The target is a response regulator from Calditrichota, possibly a single domain of the full protein.

Target sequence: MSKVNMAKILIIDDVEVARNTMKRMLERKGHTILEAENGKKGIKIVEQEDLNLVITDIIMPDMEGIETIRKLVKMKPGLPIIAVTASTDSPYLQMALKFGAVCGLFKPFKQAELLNVVEKALNHK

Starting minibinder sequence: MTDEEKVREYLKKKTKDELFDFIRDLAEMNGKEEEYKKVEKHRDKDLDELIDKPILPFIQFLISP

Backbone model:
Amino acid sequence: MSKVNMAKILIIDDVEVARNTMKRMLERKGHTILEAENGKKGIKIVEQEDLNLVITDIIMPDMEGIETIRKLVKMKPGLPIIAVTASTDSPYLQMALKFGAVCGLFKPFKQAELLNVVEKALNHK
Amino acid sequence: MTDEEKVREYLKKKTKDELFDFIRDLAEMNGKEEEYKKVEKHRDKDLDELIDKPILPFIQFLISP
């Protein structure tokens, strides 16, 4: 285990396969993974747990991801948030970043891309 | 659908109160609260009128690099 922390990470994504894929990739690096299938459940977990990072899809039905980011930033101002999106959703990624997401991750992504953005998010303030 | 049309559709789902809270939050996160106050002066206008002028241009300003 590296000196870089084992982190407690919440994944919010309504697509089970995508969630499970990210979970496995991150657990192999020693992270503890919590999951939510939508923003409402994700917000409840943030209320109940001390998290180091949130990864959320922003295109969840009815653009729930943007509203989730807005709420999370107010609840936990220092909690880093990675916004996950398809490349064709450019204005929503820019909104997420301007609301305080620390970076974006574009679908489809390889494991190296996920791990790189997670490391950057955990090590930036 | 164009990027502008995607944003317009998202904004139209909001009530007027939700819309102004949204743009206030966005402006505050980006140090533009004084610019928000100028936009808020138009709040009494109809929602459909507000979205195209001044809200969409303001959002484009806030989210631009």

All structures and binding outcomes described here are computed, and none comes from an experiment.

The first mutant, K14M, leaves predicted affinity essentially unchanged. In the parent, binder Lys14 lies in a loop, forming a salt bridge with target Glu67 while sitting close to the like charge of target Arg70. Methionine only grazes Glu67, and binder Phe22 loses its packing against target Met95. Removing the charge eliminates an attraction and a repulsion together, so the two effects may roughly cancel. The starting design remains the parent.

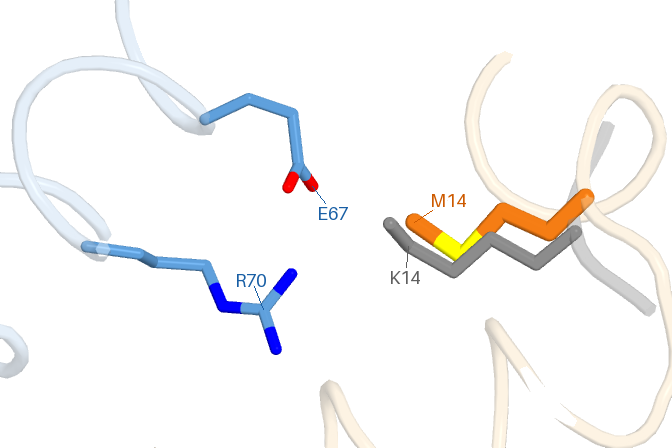
K14M beside target Glu67 and Arg70, with the old side chain in gray, the new one in orange and target residues in blue. Each close-up shows one of several predicted models, with close polar atoms joined by dashes; only those that persist from model to model count as bonds in the text.

With D21K, predicted affinity decreases. Binder Asp21, in helix 2, makes only marginal contact with target Arg70, and the same is true of the lysine, so direct contacts do not account for the result. Longer-range electrostatics may do so, since the mutation replaces a negative charge with a positive one near target Arg70 and Lys74. Asp21 is retained.

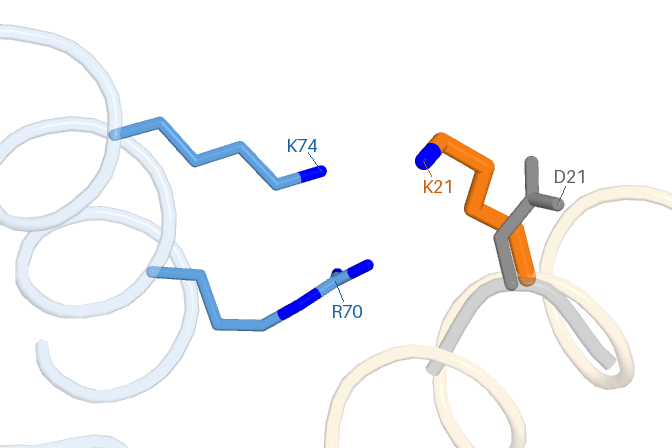
D21K with target Arg70 and Lys74.

The modelled interface deteriorates in the I63S mutant. Binder Ile63, in helix 5, packs against target Gln94, Met95 and Lys98, whereas serine hardly reaches any of them. A small polar side chain probably cannot cover the methionine and the aliphatic portions of its neighbors as the branched hydrocarbon does. The mutation is discarded.

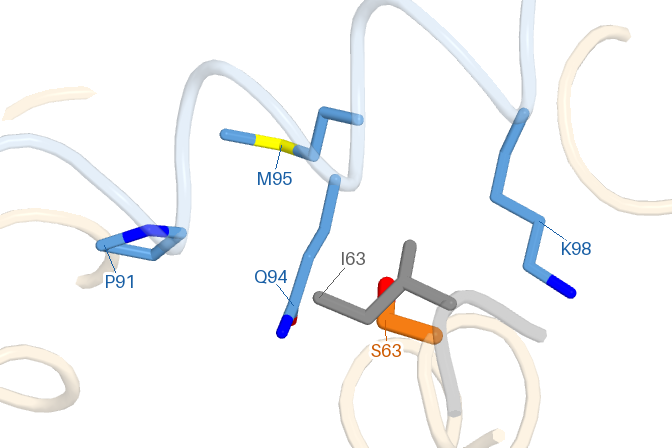
I63S with target Pro91, Gln94, Met95 and Lys98.

F22D causes a large decrease in predicted affinity. In the parent, binder Phe22 projects from helix 2 onto target Ile66, Met95, Phe99 and Arg70, a largely nonpolar patch with a basic edge. With aspartate, the binder has no reliably modelled position on the target. The likely cause is the loss of the ring's packing, compounded by the cost of stripping water from a carboxylate, which nearby Arg70 apparently cannot offset. The parent stays as it is.

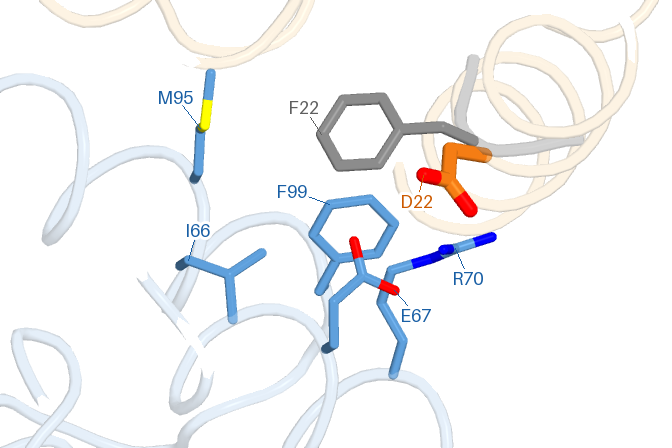
F22D, overlaid on the parent's pose, with target Ile66, Glu67, Arg70, Met95 and Phe99.

At the same position, F22Y also makes the modelled interface deteriorate sharply. Tyrosine preserves the aromatic ring that lies against target Ile66, Arg70, Met95 and Phe99, yet the binding mode again becomes uncertain. The added hydroxyl may be too bulky for the site, or may be buried without a hydrogen-bonding partner. Together with the aspartate result, this suggests a poor tolerance for polar groups here, and Phe22 is kept.

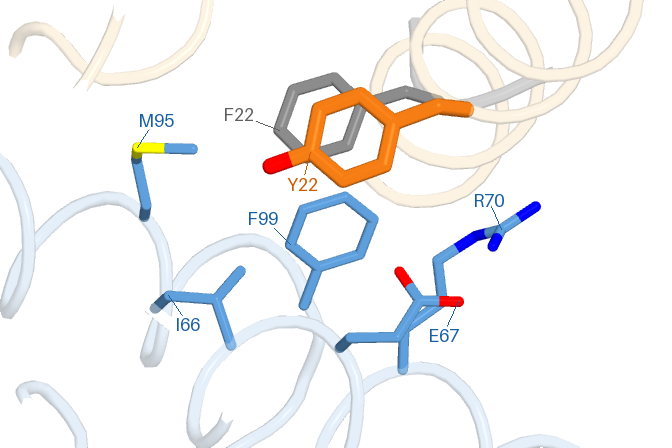
F22Y with target Ile66, Glu67, Arg70, Met95 and Phe99.

Predicted affinity decreases steeply for V7A. Binder Val7, in helix 1, packs against target Met95 in the parent, and the alanine mutant yields no dependable model of the complex. Shortening the side chain plausibly leaves a gap over the methionine, and it could also loosen the packing that holds helix 1 in place. The mutation is not carried forward.

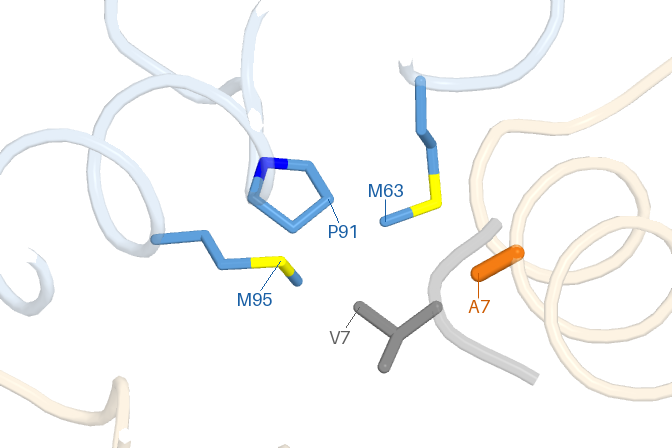
V7A with target Met63, Pro91 and Met95.

In the L26E mutant, the modelled interface deteriorates severely. Binder Leu26, one helical turn beyond Phe22, rests on target Lys98 and Phe99. With glutamate in its place, the complex cannot be modelled with confidence. Although a neighboring lysine might seem to invite an acid, this position appears to need nonpolar contact with the phenylalanine ring and the lysine's hydrocarbon stem. Leu26 is retained.

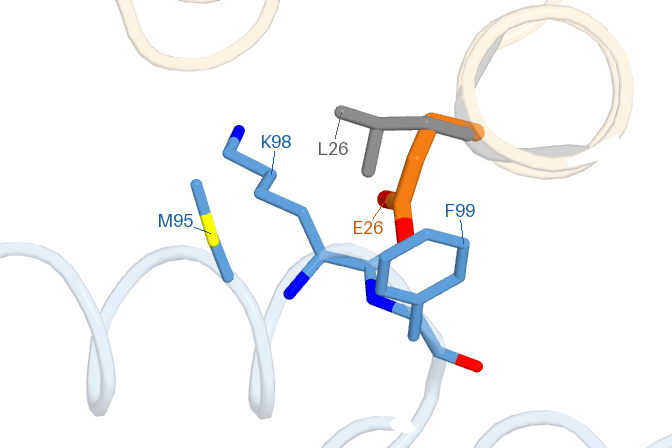
L26E, overlaid on the parent's pose, with target Met95, Lys98 and Phe99.

L56K produces a large increase in predicted affinity. Neither leucine nor lysine at this position in binder helix 5 makes a persistent contact with the target, but the interface shifts elsewhere. The backbone of binder Phe61 gains a hydrogen bond to target Lys98, binder Lys6 moves its packing from target Tyr92 to Pro91, and binder Arg24 approaches the like charge of target Lys74. Packing is lost between binder Asn30 and target Lys98, and between binder Ile63 and target Gln94.

These mixed changes do not readily explain a gain of this size. One possibility is that lysine alters how helix 5 sits within the binder, presenting its C-terminal end more favorably to target Lys98. The L56K mutant becomes the parent.

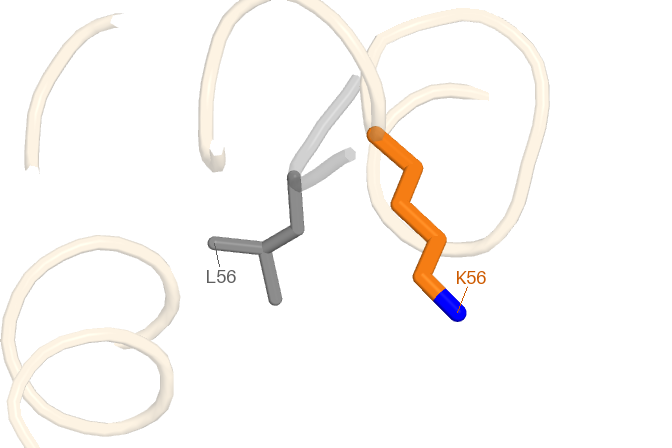
L56K, with no target residue near enough to be drawn.

On this parent, Q60E decreases predicted affinity substantially. Binder position 60, also in helix 5, has no lasting target contact as either glutamine or glutamate. Nevertheless, binder Phe61 loses both its backbone hydrogen bond and its packing with target Lys98, and binder Arg24 is no longer close to target Lys74. Several contacts of the starting design return: binder Lys6 with target Tyr92, binder Val7 with target Met95, and binder Phe22 with target Ile66. The new charge thus seems to undo part of the rearrangement that accompanies L56K, which hints that engaging target Lys98 matters more than the recovered packing. Gln60 is kept.

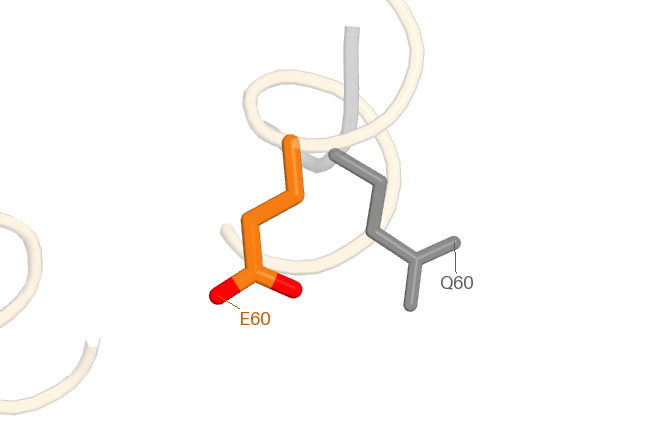
Q60E, which lies too far from the target for any of its residues to be shown.

The modelled interface is about the same with P65L. The binder's last residue only brushes target Gln94 and Lys98, whether it is proline or leucine. A larger hydrophobic side chain presumably offers little at a chain end where it finds no surface to settle against. The parent is unchanged.

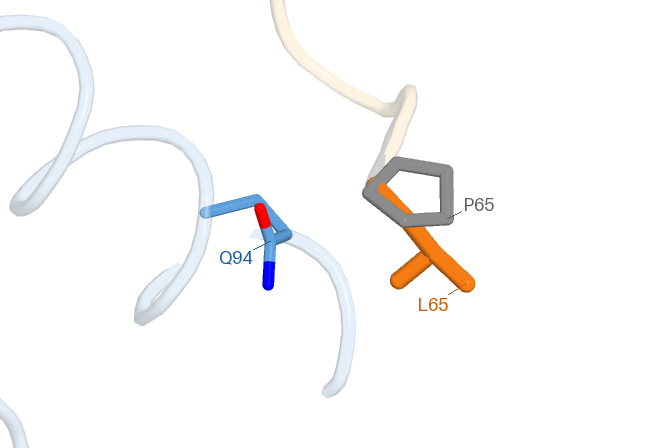
P65L with target Gln94.

Predicted affinity increases with D3W. Binder Asp3, near the start of helix 1, packs only against target Pro91, while tryptophan extends across Ser90, Pro91 and Tyr92, where a target loop runs into a helix. A broad indole ring is well suited to lying against proline and tyrosine, and the mutation also removes a negative charge from the vicinity of target Asp89. Either feature could contribute.

Other contacts adjust as well. Binder Tyr10 gains packing against target Asp62 and Glu67 while leaving Met95, binder Asn30 packs against target Lys98 again, and binder Lys6 loses contact with target Pro91. The mutation is adopted, making D3W+L56K the parent.

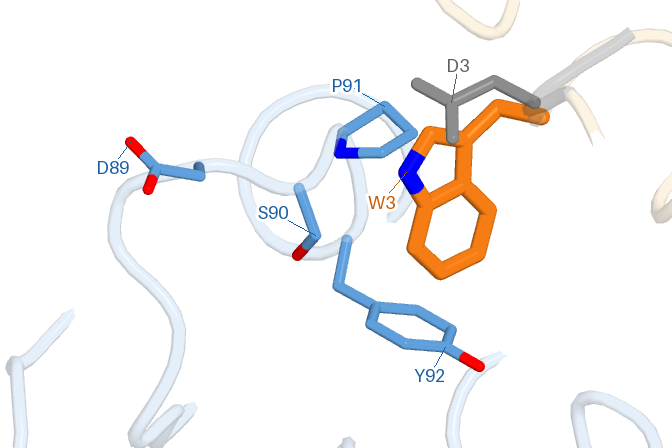
D3W, with the previous binder overlaid on the new pose, beside target Asp89, Ser90, Pro91 and Tyr92.

For F22L, predicted affinity decreases. Binder Phe22 packs against target Arg70 and Phe99 in this parent, and leucine keeps both partners. However, binder Tyr10 loses its packing with target Asp62, and the backbone of binder Leu62 loses a hydrogen bond to target Lys98. The smaller, nonplanar side chain may fill the site less well and let the binder shift. Leucine is less damaging than aspartate or tyrosine, albeit in a different parent, consistent with a site that prefers a nonpolar group of phenylalanine's size and shape. Phe22 stays.

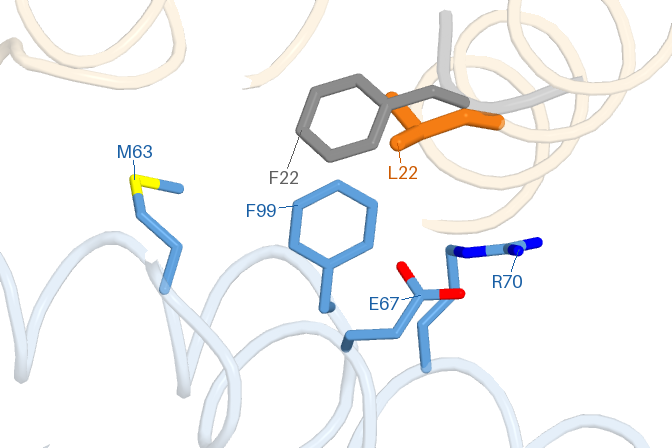
F22L with target Met63, Glu67, Arg70 and Phe99.

F61W makes the modelled interface deteriorate. Like phenylalanine, tryptophan at this position in binder helix 5 packs against target Lys98 and hydrogen-bonds to it through the backbone. Binder Leu62 gains packing with the same lysine, but binder Ser64 loses its side-chain hydrogen bond to it. The bulkier ring may disturb the local fit, although the contacts give only a partial explanation. The mutation is rejected.

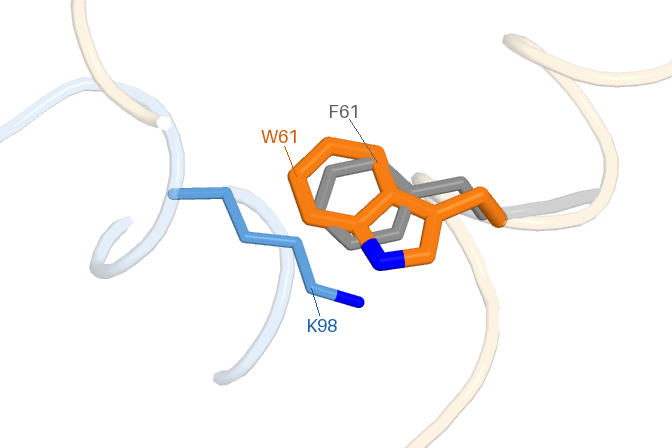
F61W with target Lys98.

S64M has no appreciable effect on predicted affinity. Binder Ser64, in the C-terminal loop, hydrogen-bonds to target Lys98 through both its backbone and its side chain, and methionine preserves only the backbone interaction. The hydroxyl therefore appears dispensable, which also argues against its lost bond being the sole cause of the F61W result. The parent keeps Ser64.

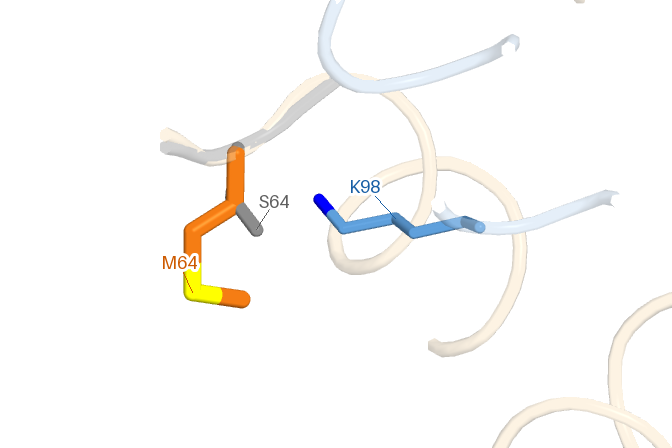
S64M with target Lys98.

A large decrease in predicted affinity follows from D25K. Binder Asp25, in helix 2, forms salt bridges with target Arg70 and Lys74 and packs against Lys74 and Phe99. The lysine mutant has no well-defined bound arrangement. Charge reversal probably turns these attractions into repulsions, a more direct version of the effect proposed for D21K one turn away. Asp25 is retained.

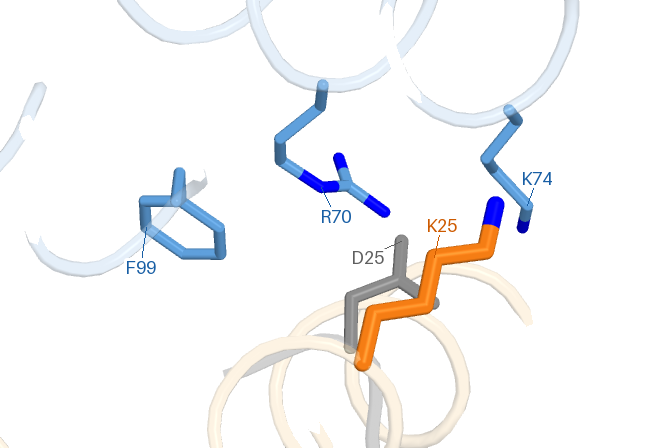
D25K, overlaid on the parent's pose, with target Arg70, Lys74 and Phe99.

With L62Y, the modelled interface deteriorates greatly. Binder Leu62, in helix 5, packs against target Met95 and Phe99, and its backbone hydrogen-bonds to target Lys98. Tyrosine loses these interactions and makes only glancing contact with Lys98. Farther away, binder Trp3 loses target Ser90, binder Tyr10 loses target Asp62, and binder Arg24 is no longer near target Lys74. The larger, hydroxyl-bearing ring probably cannot fit where leucine does and displaces the binder. The mutation is discarded.

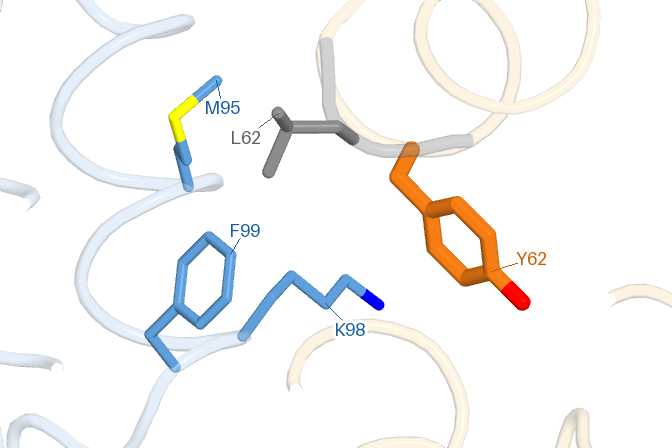
L62Y with target Met95, Lys98 and Phe99.

The best design overall is D3W+L56K. Its predicted affinity is far higher than that of the starting design, and its interface is modelled with confidence.

Final sequence: MTWEEKVREYLKKKTKDELFDFIRDLAEMNGKEEEYKKVEKHRDKDLDELIDKPIKPFIQFLISP

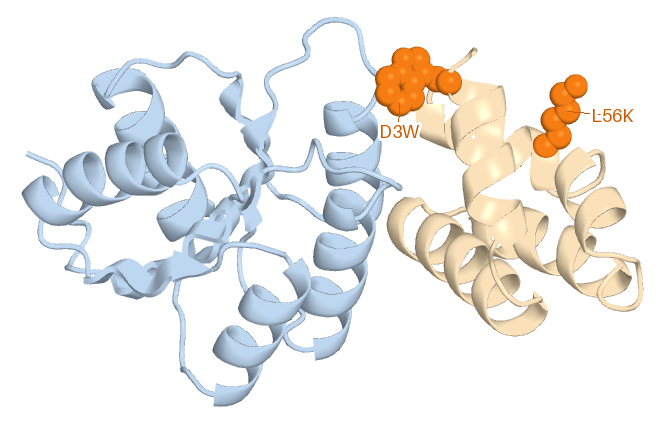
The final complex, with the target in pale blue, the binder in pale orange and the side chains that differ from the starting design as orange spheres.

Against this target, the predictions favor closely fitted nonpolar side chains around target Met95 and Phe99, supplied by binder Phe22, Leu26 and Leu62. Binder Val7 and Ile63 are also preferred to the smaller residues tested in the starting design, although their contacts later shift. A large aromatic residue at binder position 3 suits target Ser90, Pro91 and Tyr92, while target Arg70 and Lys74 call for acidic partners, chiefly binder Asp25 and probably Asp21 at longer range.

Target Lys98 is held by backbone hydrogen bonds from binder Phe61, Leu62 and Ser64, an arrangement that lysine at binder position 56 and glutamine at position 60 appear to support indirectly. Binder positions 14, 64 and 65 tolerate the substitutions tested. The predictions disfavor positive charge at binder positions 21 and 25, acids at 22, 26 and 60, smaller side chains at 7, 22 and 63, and enlargement to tyrosine at 22 or 62 or to tryptophan at 61.